# Substitutions in a nanobody against a plasmid maintenance system killer protein

The target was the plasmid maintenance system killer protein from Micrococcaceae: MKVYSTNKKLAKAAASAAEAKKLYGADVGKALGLRIKQLHSARMISDLTGSTGKWAPKKHNLKGMYAAHVTPNYRLLVEFNDDETVANLIDIVDYH

The starting nanobody, numbered sequentially along its chain, was: EVQLVESGGGLVQAGGSLRLSCVASGITLSNNLLAWYRQPPGNERDWVATIVGAWIGYADSVKGRFTVSRDNAKNTLYLQMNSLEPEDTATYYCWDDNRRIWGQGTLVTVSS

All structures here were modeled, and the binding outcomes are predictions drawn from them, not measurements.

Round 1. The takeaway for N31D+L33R was that predicted binding deteriorated sharply. Both positions lie in the binder's CDR1, where N31 had grazed target V93 and L33 had brushed target K58, M65, L77 and Y95. The variant could not be placed reliably. An arginine near a lysine and several hydrophobic side chains may have been a poor match, though N31D could also have contributed. The starting sequence remained the working design.

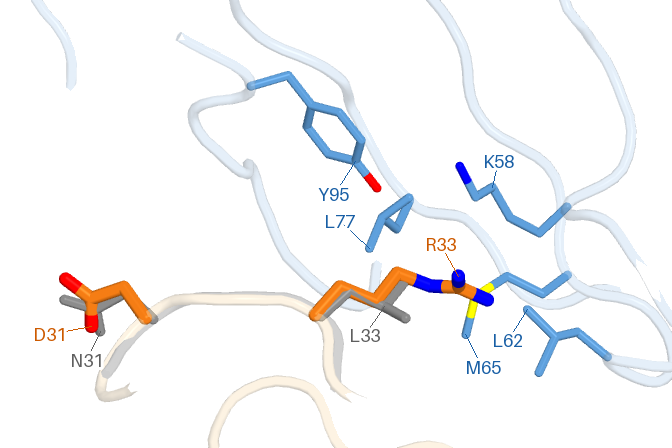
N31D+L33R is laid onto the earlier pose near target K58, M65, L77 and Y95, with old side chains gray, new ones orange and target residues blue. Only one of the repeated predictions is pictured each time, with dashes for its possible hydrogen bonds; the text follows the consensus of the predictions, so the two can differ.

Round 2. Given N31Y+L33E, the variant was expected to fall far short of the working design in binding the target. It had no trustworthy pose and was dropped. Glutamate might in principle pair with target K58, but it also brings charge toward target M65 and L77. Since both signs of charge at 33 had now fared badly, a nonpolar preference was plausible, although position 31 changed each time too.

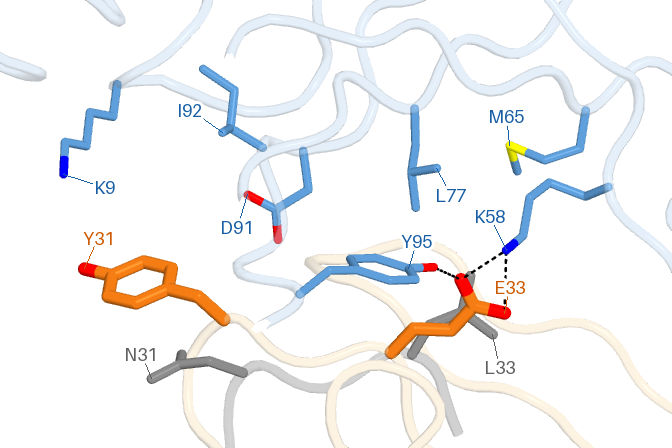
N31Y+L33E is shown with target residues including K58, M65, L77 and Y95.

Round 3. With L33S+D97I, binding was likely to be much poorer. D97, in the binder's CDR3, had formed a salt bridge with target K58 and both hydrogen-bonded to and rested against target Y95. Isoleucine can make neither polar bond, while serine gave up the leucine's hydrophobic reach. No dependable pose emerged, and the pair was set aside.

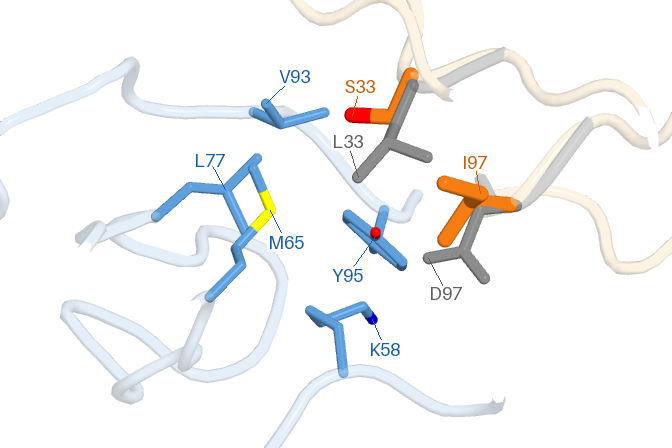
L33S+D97I is laid onto the earlier pose beside target K58, M65, L77 and Y95.

Round 4. L33F+V52Y, when placed in the working design, shifted predicted binding strongly for the worse. V52, in the binder's CDR2, had sat against target L77, which binder L33 also approached. Two aromatic rings may have crowded a patch suited to smaller aliphatic groups, but the pose was too uncertain to show this. Neither was kept.

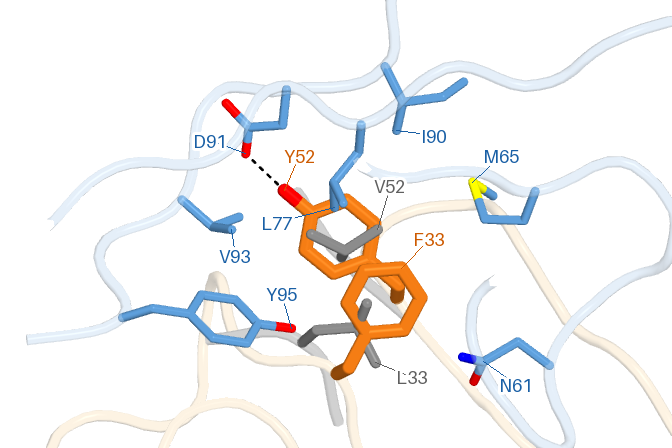
L33F+V52Y is shown with target residues including M65, L77, I90 and V93.

Round 5. Our model estimated that W55H+R99S greatly diminished binding. The binder's CDR2 residue W55 had covered target M65, E79 and I90 and hydrogen-bonded to E79, while R99 in CDR3 had bonded to the backbone of target H96. Histidine offers a smaller, more polar ring and serine a much shorter reach. Either could explain why the discarded variant found no convincing pose.

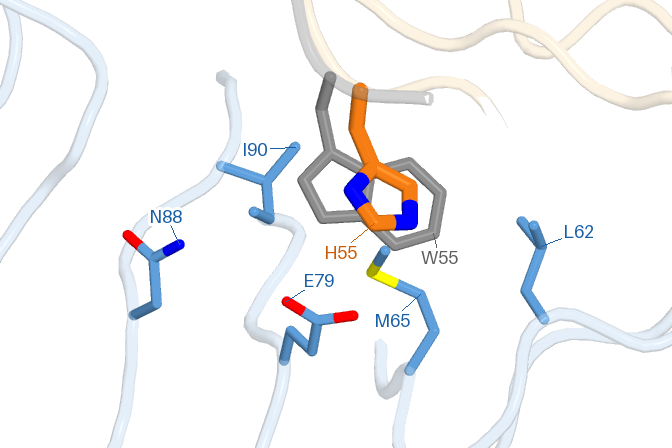
W55H is shown near target M65, E79 and I90.

Round 6. For the binder carrying D97A, predicted association with the target was heavily disfavored relative to the working design. Alanine removed the carboxylate that had engaged target K58 and Y95, and the complex no longer modeled reliably. This lone substitution implicated the aspartate directly, suggesting that it anchored CDR3 and that losing it could alone account for round 3. D97 stayed.

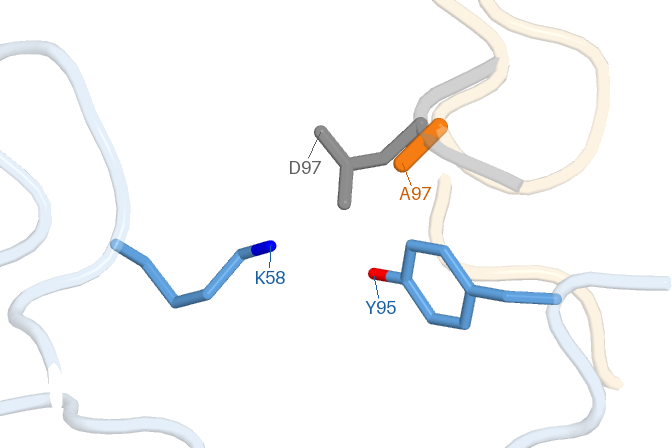
D97A is laid onto the earlier pose next to target K58 and Y95.

Round 7. The takeaway for L33G+T50D was a steep decline in predicted binding. T50, in the binder's CDR2, had leaned on target L62. Aspartate would put a charge against that leucine, which is costly if water is excluded, and glycine removed the side chain at 33 altogether. The rejected variant had no credible pose to help distinguish these effects.

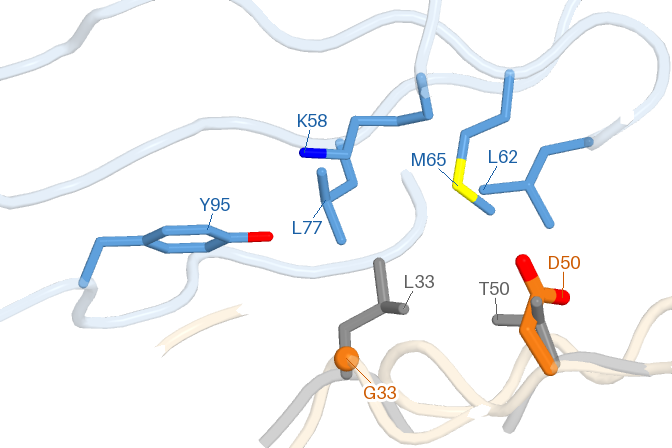
L33G+T50D is laid onto the earlier pose near target L62, M65 and L77.

Round 8. Given D97E+N98W, the variant was expected to bind far less well than the working design. The binder's CDR3 residue N98 had hydrogen-bonded to the backbone of target D94 and lain against target Y95. Tryptophan replaced its amide with a bulky ring, while glutamate kept the charge at 97 but extended it by one carbon. Either may have upset a close fit. The pose was unresolved, and both were abandoned.

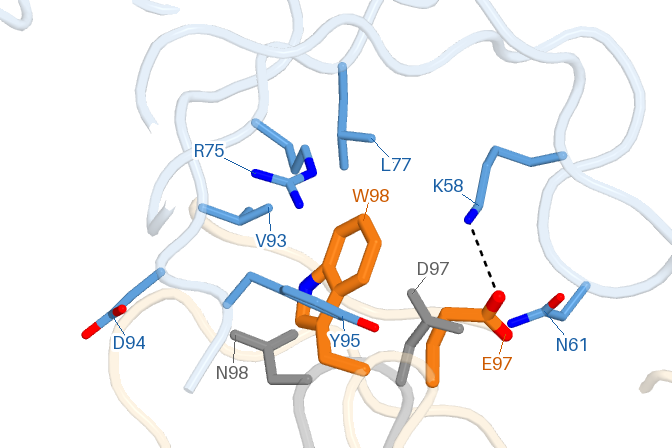
D97E+N98W is shown with target residues including K58, D94 and Y95.

Round 9. With T50F, binding was likely to be much weaker. Phenylalanine might seem a natural partner for target L62, yet no secure pose replaced the one in which threonine had touched it. Together with round 7, this suggested a tight space favoring a small, uncharged residue. T50 was retained.

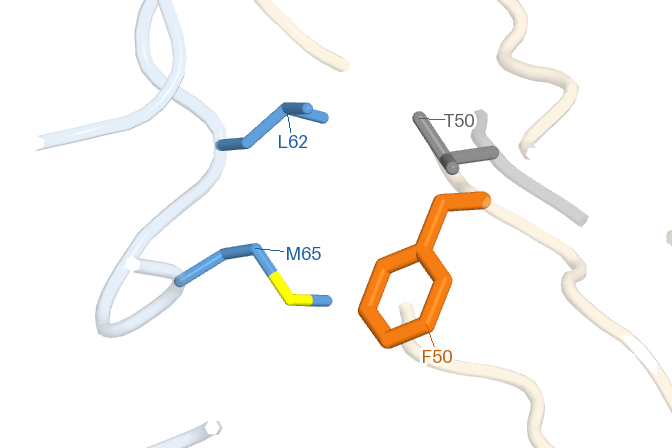
T50F is shown beside target L62 and M65.

Round 10. G57R+R100D, when placed in the working design, shifted predicted binding favorably. Neither original residue had touched the target consistently. Now R57 in the binder's CDR2 formed a salt bridge with target E79, D100 in CDR3 grazed target K59, and binder L33 settled against target M65. The new bridge was an appealing explanation, but removing a positive charge near a lysine may also have helped. This variant became the working design.

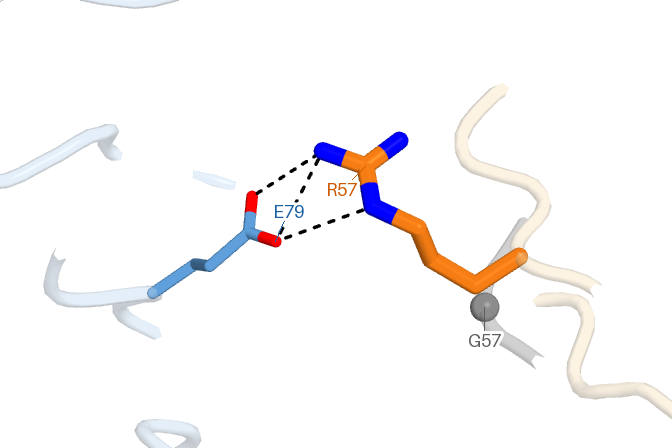
G57R is shown with target E79.

Round 11. Our model estimated that R57Y+D97E severely diminished binding. Tyrosine could not keep the arginine's salt bridge to target E79, and glutamate altered the reach toward target K58 and Y95. No reliable pose was found, so both were dropped. D97E had now featured in two large losses, hinting that length mattered as well as charge, though it was never tried alone.

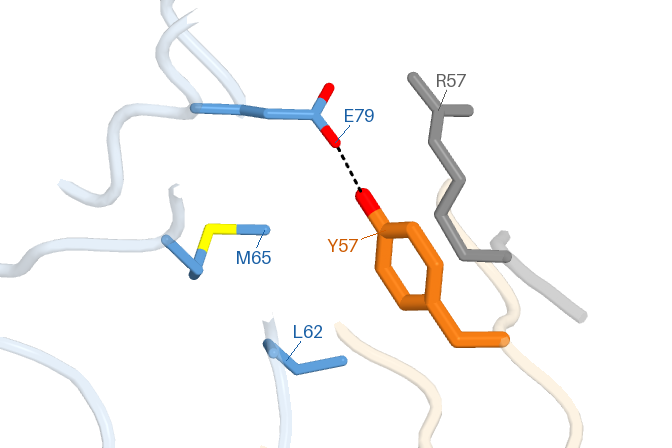
R57Y is shown near target L62, M65 and E79.

Round 12. For the binder carrying N98Q, predicted association with the target was favored over the working design. Glutamine preserved both the hydrogen bond to the backbone of target D94 and the contact with target Y95. Elsewhere, binder D100 gained a hydrogen bond to target H60, and framework W102 came to rest on the same histidine. The longer amide perhaps let CDR3 seat more comfortably. N98Q was carried forward.

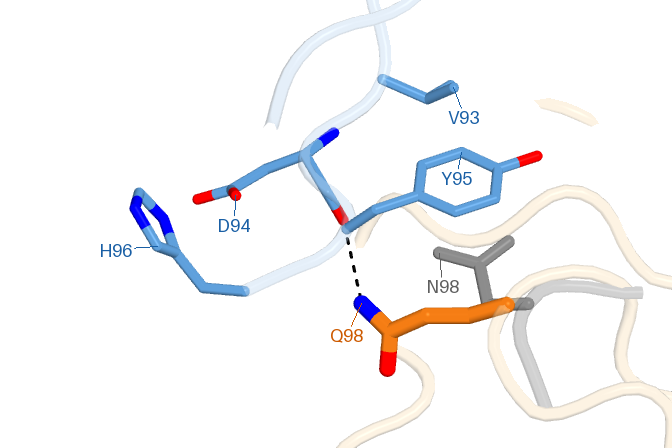
N98Q is shown with target V93, D94, Y95 and H96.

Round 13. The takeaway for W95Y+D100G was that predicted binding improved. At binder position 95 in CDR3, tyrosine lay against target H60 as tryptophan had. Glycine gave up the salt bridge that D100 by then made with target K59, along with its hydrogen bond to H60. Binder L33 and T50 also lost their packing against target L77 and L62 respectively, and Q98 lost its backbone bond to target D94. The contacts thus did not explain the gain, although a smaller ring or a more flexible loop might have relieved strain. Both substitutions entered the working design.

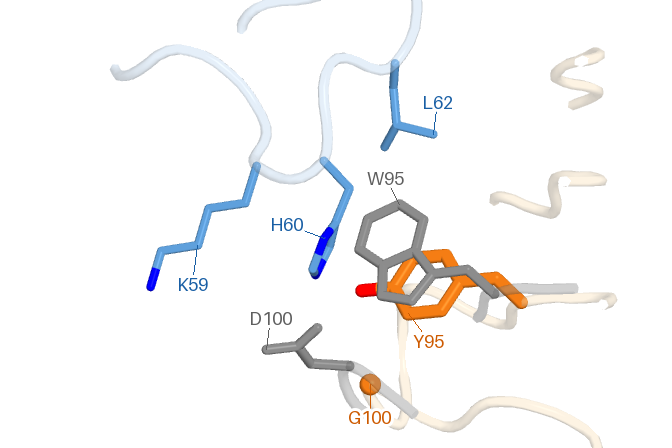
W95Y+D100G is shown with target K59, H60 and L62.

Round 14. Given W55Y, the variant was expected to roughly equal the working design in binding the target. Tyrosine reproduced the contacts with target M65, E79 and I90, including the hydrogen bond to E79, and binder L33 regained target L77. A large aromatic with a hydrogen-bond donor seemed sufficient here, a role the smaller histidine of round 5 may not have filled. W55 stayed.

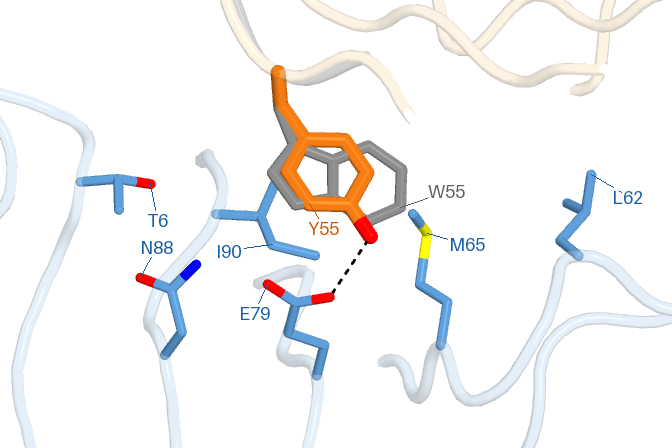
W55Y is shown with target residues including M65, E79 and I90.

Round 15. With S30R, binding was likely to be comparable. Neither serine nor arginine at this CDR1 position of the binder made lasting contact with the target, so the added charge apparently found no partner. The working design was unchanged.

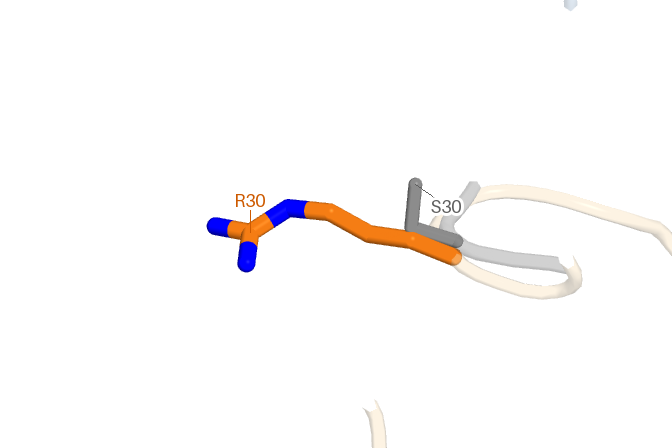
S30R is shown with no target residue close enough to be drawn.

Round 16. W55Y+G100D, when placed in the working design, left predicted binding about where it was. Y55 again kept the tryptophan's contacts, and binder L33 again met target L77. The restored aspartate only skimmed target K59 and H60. Compared with round 14, it made little apparent difference, hinting that the gain in round 13 owed more to W95Y. Neither substitution was adopted.

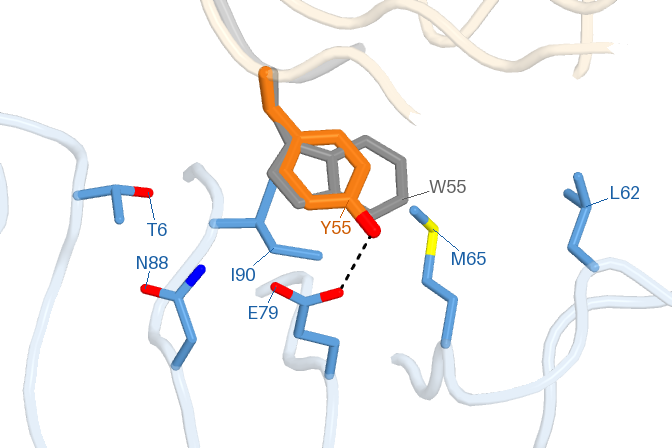
W55Y is shown among target L62, M65, E79 and I90.

The best design was that of round 13, carrying G57R+W95Y+N98Q+R100G relative to the start. It had a confidently modeled interface and was predicted to bind far better than the starting nanobody.

Its sequence was: EVQLVESGGGLVQAGGSLRLSCVASGITLSNNLLAWYRQPPGNERDWVATIVGAWIRYADSVKGRFTVSRDNAKNTLYLQMNSLEPEDTATYYCYDDQRGIWGQGTLVTVSS

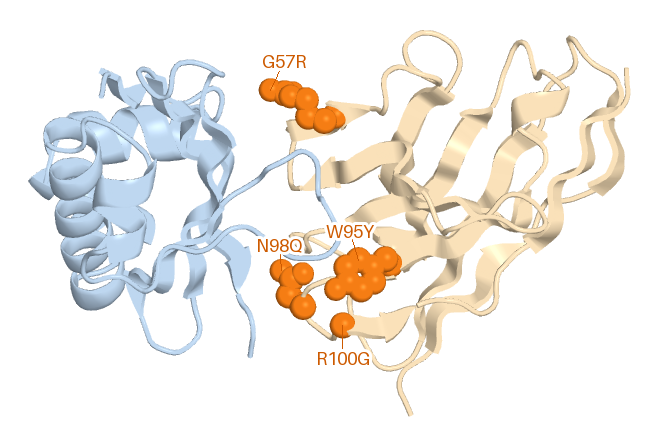
The whole final complex is shown with the target pale blue, the binder pale orange and side chains that differ from the start as orange spheres.

The predictions favored a binder with aspartate at 97 to engage target K58 and Y95, and glutamine beside it at 98, lying against that tyrosine. Around target E79 they favored arginine at 57 for a salt bridge, and tryptophan or tyrosine at 55 to supply a hydrogen bond while covering target M65 and I90. Target H60 was met by the binder's aromatic Y37, Y95 and W102, with Y37 also bonding to its backbone. Binder L33, W47 and V52 provided nonpolar contact across target L62, M65 and L77, while positions 30 and 100 seemed more tolerant.

The clearest things to avoid were removing the carboxylate at binder 97 and placing a bulky ring at 50. The predictions also weighed against replacing L33, enlarging V52, putting charge at 50, lengthening D97 or using histidine at 55, though each of these was seen only alongside another substitution.